Mutations in a minibinder against a Colwellia solute-binding protein

The target is the solute-binding protein family 3/N-terminal domain-containing protein from Colwellia sp. PAMC 20917.

Target sequence: MQAAIPTETSYLPVKRAVTALELGQIDFDVVSPNWFKDKIIGVDYVSSVPLFEVTEYFVTLPNVAVEFNQAEMAYGQLVGTVAGYAYFDDDKFTRADFLSESELVKGLAKGRFKVAIIEERAAQYWAEKHQTSIALASLHTKGDIVIRLRK

Starting binder, 63 residues: MDELSFEELFERISEITKNASPETREAIRFALNFFKEEYEGKKKYSFPAIEMALEILSKYRLR

Modelled complex:
Amino acid sequence: MQAAIPTETSYLPVKRAVTALELGQIDFDVVSPNWFKDKIIGVDYVSSVPLFEVTEYFVTLPNVAVEFNQAEMAYGQLVGTVAGYAYFDDDKFTRADFLSESELVKGLAKGRFKVAIIEERAAQYWAEKHQTSIALASLHTKGDIVIRLRK
Amino acid sequence: MDELSFEELFERISEITKNASPETREAIRFALNFFKEEYEGKKKYSFPAIEMALEILSKYRLR
Repeated sequence: MQAAIPTETSYLPVKRAVTALELGQIDFDVVSPNWFKDKIIGVDYVSSVPLFEVTEYFVTLPNVAVEFNQAEMAYGQLVGTVAGYAYFDDDKFTRADFLSESELVKGLAKGRFKVAIIEERAAQYWAEKHQTSIALASLHTKGDIVIRLRK
Repeated sequence: MDELSFEELFERISEITKNASPETREAIRFALNFFKEEYEGKKKYSFPAIEMALEILSKYRLR
């Protein structure tokens, strides 16, 4: 029930649930339009004012940051991603799916990939927890989290 | 109107969850007020606190 023991917990589990509202399985969801290729907010739905802003970066170890200081430098490469999360541009790179943002930071430290897509707050939090230095090398996308409901 | 204010959101969520337990409804109201305070700049919450509020909304959107 509680998030008091967040082992293997991903920060944005709502990225996995996007289709459930569309299929009628849930009554509202928590999303950002920037997670999807066609910006699905505003079709058959109404959305709330922003709850808060999320900023996703291409995250690297510091000594690798210059290699990825523009987003397109990740294209065609292996990119650490959270399994099941929607990424608007995942047709442009190869996903290395890991269970959570925590595991992505560990994967960077262990050299499993040079770059991962991680939300800023999560990246900084897990870098501190895992005592790993990271760089927010370039912007992936920035947008607001909103609640989306059917009209 | 393609964007709901927090008041309108509270009303819509309250209707959607009208048959949920009082505990569930209070948890959802808590999470919504949490984000309202963050949005209005009145509070700056830690990462675990934001994660918890998102988890509440994610869990209880199913009724």

All structures and binding effects here are computed predictions, not measurements.

1. Does Leu32Tyr+Phe47Asp raise, lower or preserve binding relative to the template, the best design so far? Binder Leu32 grazes target Ile147, and Phe47 rests against target Tyr11, Arg121, Ala122 and Tyr125. Predicted binding falls sharply, so the template stays. No reliable pose emerges. Swapping a ring for a small charged group in an aromatic patch is probably costly, though Tyr32 may contribute.

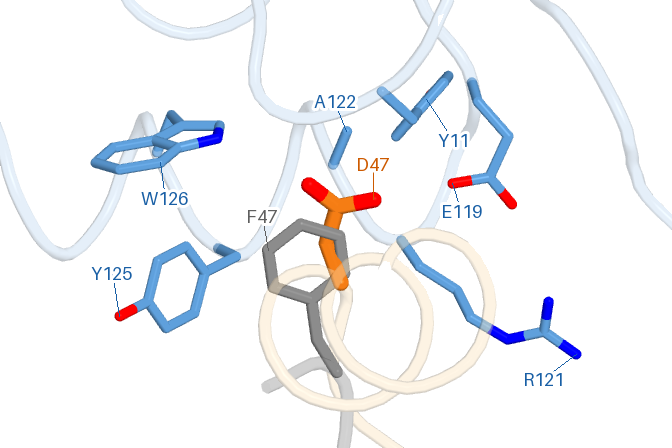
Phe47Asp near target Tyr11, Arg121 and Tyr125, with the old side chain gray, the new one orange and target residues blue. Here and below, any dashes link polar atoms that lie close in one sampled model; the discussion ignores those that don't recur across predictions.

2. What does Phe10Lys+Thr24Ile do to binding, given that neither original residue steadily touches the target? Modelled binding is about unchanged, and the template stays. Both replacements also remain off the interface, which may explain the tolerance. Target Leu51 exchanges its contact with binder Phe6 for one with Tyr39.

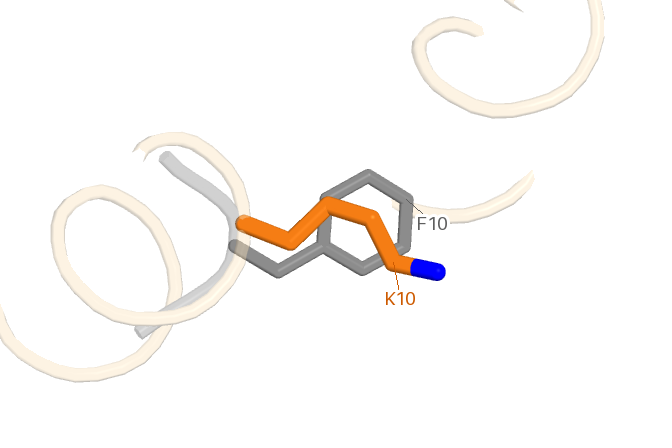
Phe10Lys, with no target residue close enough to draw.

3. Does Met1Ser+Ile28Leu, at two positions without lasting target contact, gain or lose affinity? It gains predicted affinity and becomes the template. Binder Ser1 stays free, while Leu28 brushes target Phe28. Leucine may suit the second helix better than branched isoleucine, but the faint contact explains little, and either mutation could be responsible.

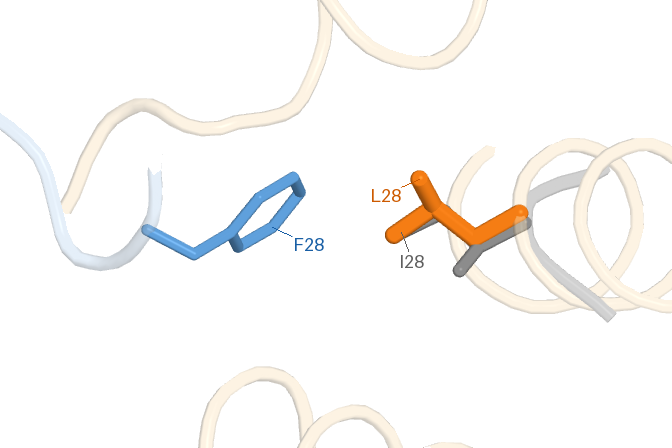
Ile28Leu beside target Phe28.

4. Does Glu51Gln, where the glutamate lies against target Tyr11, reduce the binder's hold? No, the predicted hold becomes firmer, and the mutation is carried forward. Gln51 keeps that contact. Elsewhere, binder Tyr45 hydrogen-bonds through its backbone to target Arg121, Leu57 meets target Phe28, and Arg63 bonds to the backbone of target Gly24. A neutral amide is probably easier than a charge to shelter beside a ring.

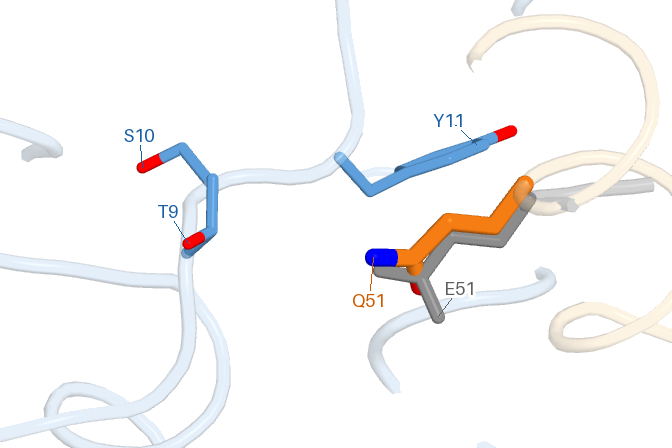
Glu51Gln with target Thr9, Ser10 and Tyr11.

5. Is binding raised, lowered or preserved by Ser1Gln+Phe35Trp? Binder Ser1 has no regular partner, while Phe35 packs against target Leu51 and Phe52. Computed binding is lowered, and the variant is dropped. Gln1 stays free and Trp35 keeps the same partners, so the contacts do not explain the loss. The larger ring may fit less comfortably.

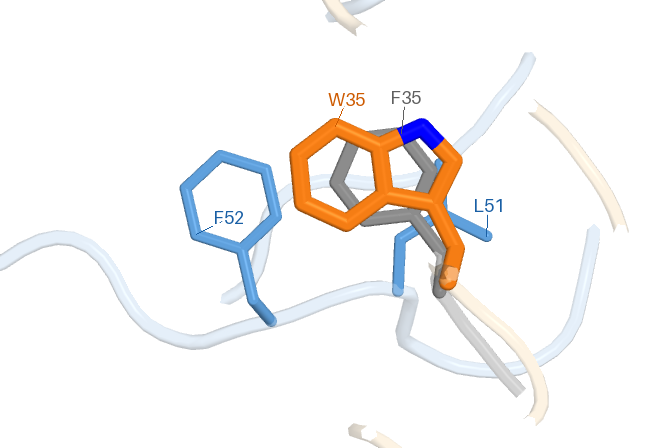
Phe35Trp against target Leu51 and Phe52.

6. How does Glu3Ile+Met52Lys affect binding, when binder Glu3 leans on target Val49 and Met52 is off the interface? Predicted binding stays about level, and neither mutation is kept. Ile3 still meets Val49, Lys52 finds no partner, and binder Tyr45 loses its bond to target Arg121. A greasier residue at position 3 seems to add little.

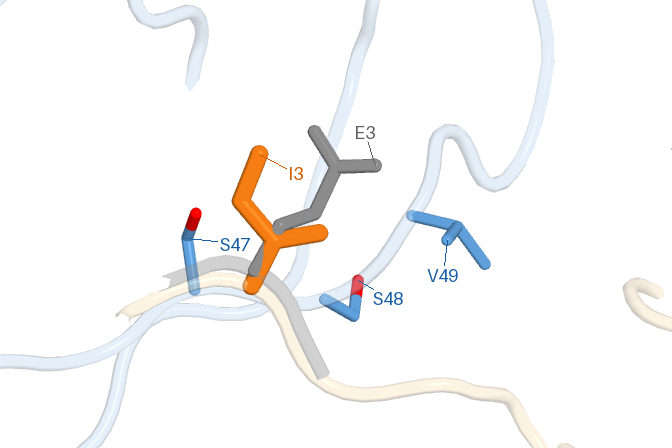
Glu3Ile beside target Ser47, Ser48 and Val49.

7. Is affinity gained or lost with Phe30Tyr+Phe47Tyr? Binder Phe30 makes no steady contact, while Phe47 now sits among target Tyr11, Arg121, Ala122, Tyr125 and Trp126. Neither; expected affinity is roughly conserved, and the template stays. Tyr30 remains uninvolved, and Tyr47 trades Tyr11 for target Leu12. Binder Leu54 also reaches Leu12, and Gln51 bonds to Tyr11's backbone. The patch apparently accepts either ring.

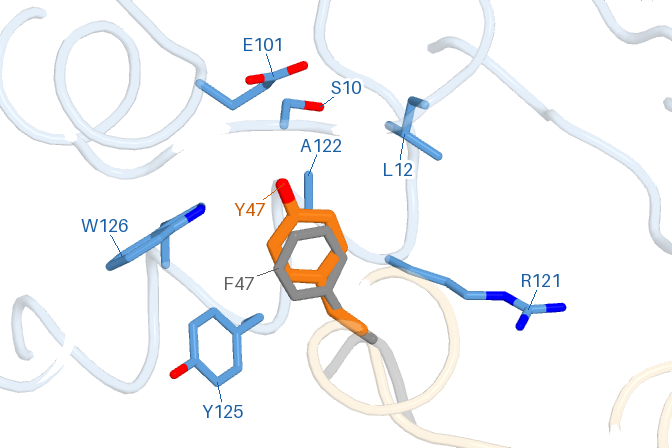
Phe47Tyr among target Leu12, Arg121, Ala122, Tyr125 and Trp126.

8. Does Phe6Leu+Leu57Ala weaken the hold? Binder Phe6 covers target Val49 and Leu51, and Leu57 nestles against target Phe28, Val30 and Ile147. Yes, the modelled hold is greatly reduced, and the variant is dropped. Leu6 reaches only Val49, Ala57 merely skims Phe28 and Val30, and binder Tyr45 loses its bond. Both smaller side chains probably leave hydrophobic surface poorly covered.

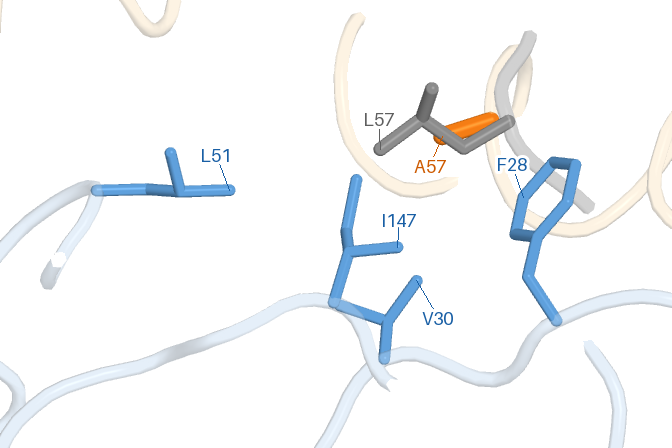
Leu57Ala facing target Phe28, Val30, Leu51 and Ile147.

9. Will Ser5Trp+Tyr39Leu raise, lower or preserve binding, given that binder Ser5 grazes target Val49 and Tyr39 lies on Val49 and Pro50? It lowers predicted binding and is not kept. Trp5 packs onto Val49, but Leu39 only brushes target Pro50 and Leu51. Binder Ser58 gains target Tyr11, while Tyr45 loses its bond and Leu57 leaves target Phe28. Losing a flat ring against proline may outweigh the added packing.

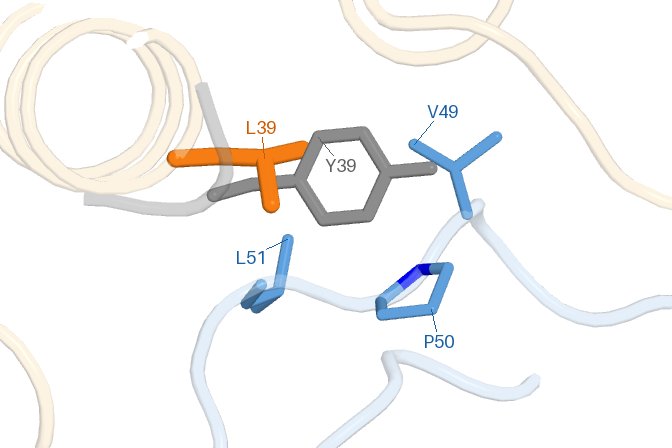
Tyr39Leu near target Val49, Pro50 and Leu51.

10. What happens to binding with Glu3Phe+Glu38Lys? Binder Glu3 touches target Val49, while Glu38 touches target Phe52 and forms a salt bridge with target Arg121. Computed binding is impaired, so the template stays. Phe3 only skims target Ser47 and Ser48. Lys38 keeps Phe52 but puts a positive charge beside Arg121, which loses binder Tyr45 and Ile50. Repulsion is a likely cause, though not isolated, and new contacts from binder Ser58 and Arg61 do not compensate.

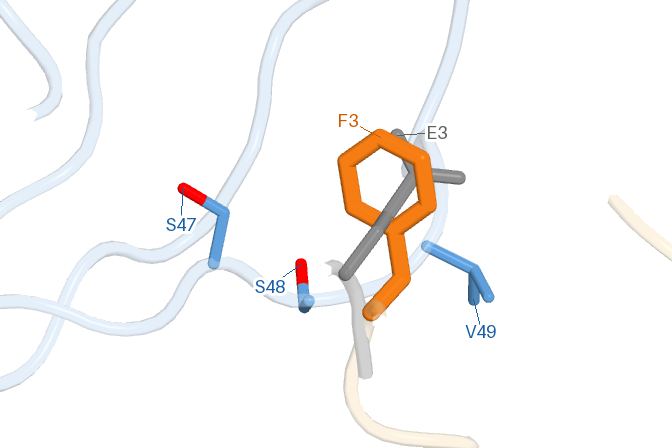
Glu3Phe beside target Ser47, Ser48 and Val49.

11. Does Leu4Gln+Leu54Gly+Leu57Lys+Leu62Tyr gain or lose affinity? Binder Leu4 touches target Val46 and pairs its backbone with Ser47 and Val49. Leu54 rests on target Tyr11 and Phe52, Leu57 on target Phe28, Val30 and Ile147, and Leu62 grazes target Ile26 and Asp27. The variant loses much predicted affinity and is discarded. It has no dependable pose. Glycine probably removes packing and loosens the third helix, while lysine brings charge to a greasy patch, but the effects cannot be separated.

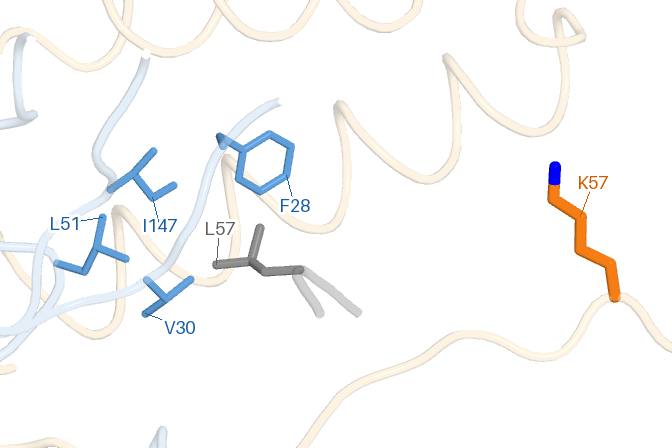
Leu57Lys laid onto the template's pose, near target Phe28, Val30, Leu51 and Ile147.

12. Is the hold reduced by Phe6Leu+Leu9Ile+Phe47Ser+Gln51Leu? Binder Phe6 covers target Val49 and Leu51, Leu9 meets target Ser48 and Ile147, Phe47 fills the patch around target Tyr125, and Gln51 touches target Tyr11. Yes, the predicted hold is far weaker, and the template stays. Ile9 keeps its partners and binder Leu51 adds target Ile5 and Thr9. However, Leu6 loses target Leu51, and Ser47 just brushes Tyr11 and Arg121, which loses binder Tyr45 and Ile50. The missing rings are the likeliest cause.

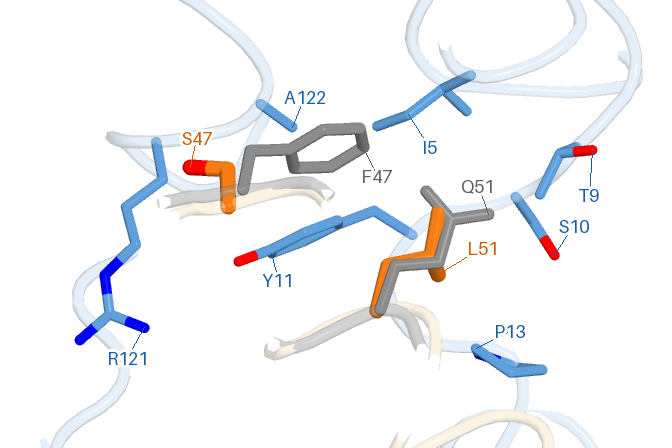
Phe47Ser and Gln51Leu with target Ile5, Thr9, Tyr11 and Arg121.

13. Does Glu3Asp+Tyr60Phe raise, lower or preserve binding, when binder Glu3 contacts target Val49 and Tyr60 lightly touches target Phe28? Modelled binding is roughly preserved, and the variant is not adopted. Asp3 meets target Ser48 as well as Val49, and Phe60 still grazes Phe28, although binder Leu57 slips off it. These conservative swaps at the margins probably change little.

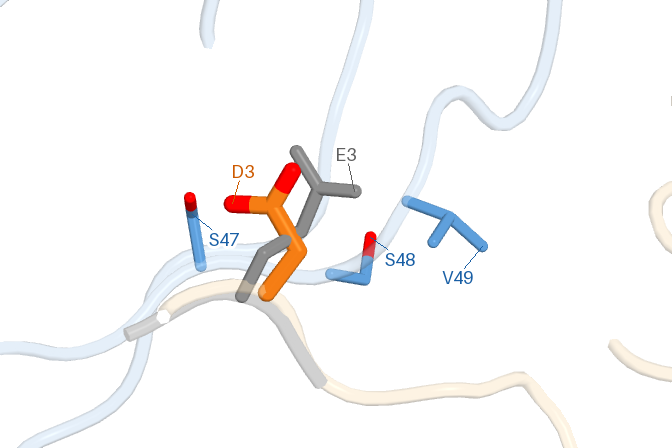
Glu3Asp beside target Ser47, Ser48 and Val49.

14. What does Phe34Leu+Phe47Tyr+Met52Lys+Glu55Lys do to binding? Of the original residues, only Phe47 steadily contacts the target, at Tyr11, Arg121, Ala122, Tyr125 and Trp126. Predicted binding is enhanced, and this becomes the template. Tyr47 keeps all those partners, Lys55 brushes target Thr9, and Leu34 and Lys52 stay clear. Added positive charge may suit nearby acidic target residues such as Glu8. Tyr47 and Lys52 each appeared earlier in neutral variants, and no single mutation can take the credit.

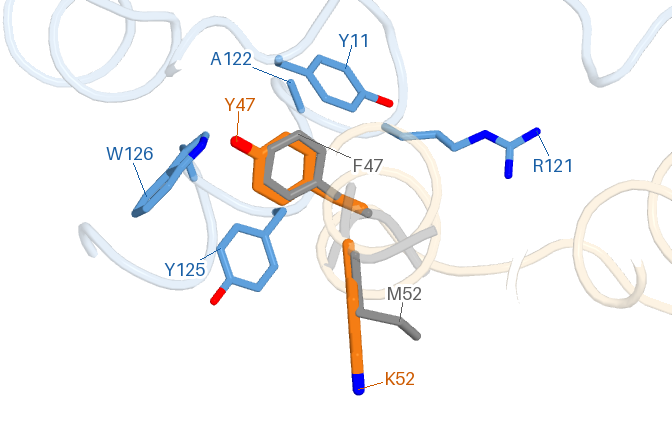
Phe47Tyr and Met52Lys, with target Tyr11, Arg121, Ala122, Tyr125 and Trp126.

15. Is affinity gained or lost with Glu3Arg+Phe6Leu+Leu9Phe+Tyr39Phe? Binder Glu3, Phe6 and Tyr39 all touch target Val49, with Phe6 also on target Leu51 and Tyr39 on Pro50, while Leu9 meets target Ser48 and Ile147. Expected affinity drops steeply, so the template stays. Phe9 adds target Leu149 and Phe39 gains a backbone hydrogen bond to Leu51, but Arg3 leaves Val49 and Leu6 again loses Leu51. Binder Tyr47 and Ile50 both lose target Tyr11. The repacked first helix may shift the whole binder.

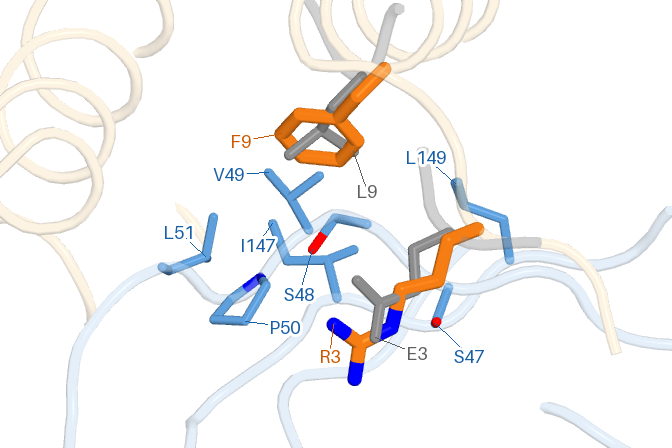
Leu9Phe and Glu3Arg near target Ser47 to Leu51, Ile147 and Leu149.

16. Does Thr17Ser+Lys36Glu, at two positions with no persistent target contact, loosen the hold? No, the computed hold becomes firmer, and both mutations are kept. Neither new residue engages the target, though binder Leu62 settles against target Asp27. The contacts do not really explain the gain, which may arise within the binder's own fold.

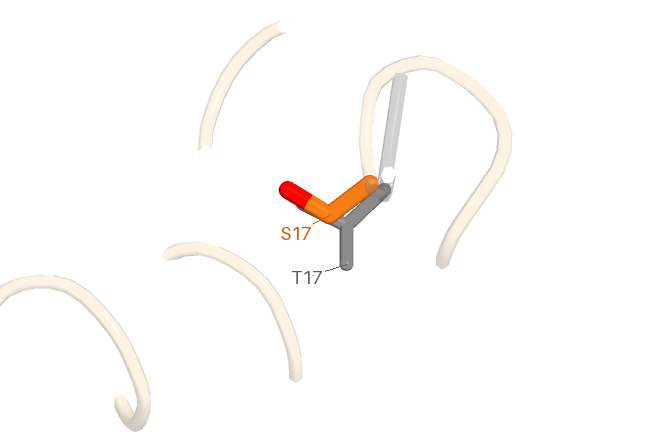
Thr17Ser, with no target residue near enough to show.

This last variant is the best overall, with a confidently modelled interface and far better predicted binding than the start. It carries Met1Ser+Thr17Ser+Ile28Leu+Phe34Leu+Lys36Glu+Phe47Tyr+Glu51Gln+Met52Lys+Glu55Lys.

Final binder: SDELSFEELFERISEISKNASPETREALRFALNLFEEEYEGKKKYSYPAIQKALKILSKYRLR

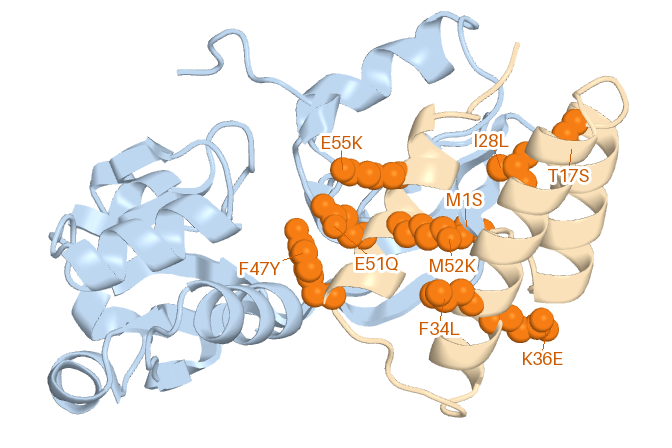
The final complex, with the target pale blue, the binder pale orange and the changed side chains as orange spheres.

What does this target want from a binder? The predictions favor an aromatic ring at binder position 47, between target Tyr11 and Tyr125; in the final model, tyrosine there also hydrogen-bonds to target Trp126. They favor keeping Phe6, Phe35 and Tyr39 over target Val49 to Phe52, Leu54 on target Tyr11 and Phe52, and Leu57 on target Phe28, Val30 and Ile147. Binder Glu38 supplies a negative partner for target Arg121, while Leu4 and Arg61 make backbone hydrogen bonds at either end. Neutral glutamine is preferred to glutamate at binder position 51, the only effect tested alone.

The predictions argue against small or charged residues at binder positions 47, 54 and 57, lysine at 38, tryptophan at 35, and leucine at 6 or 39, though each was tried only alongside other mutations. Overall, they favor leaving the central packing intact and refining the positions around it.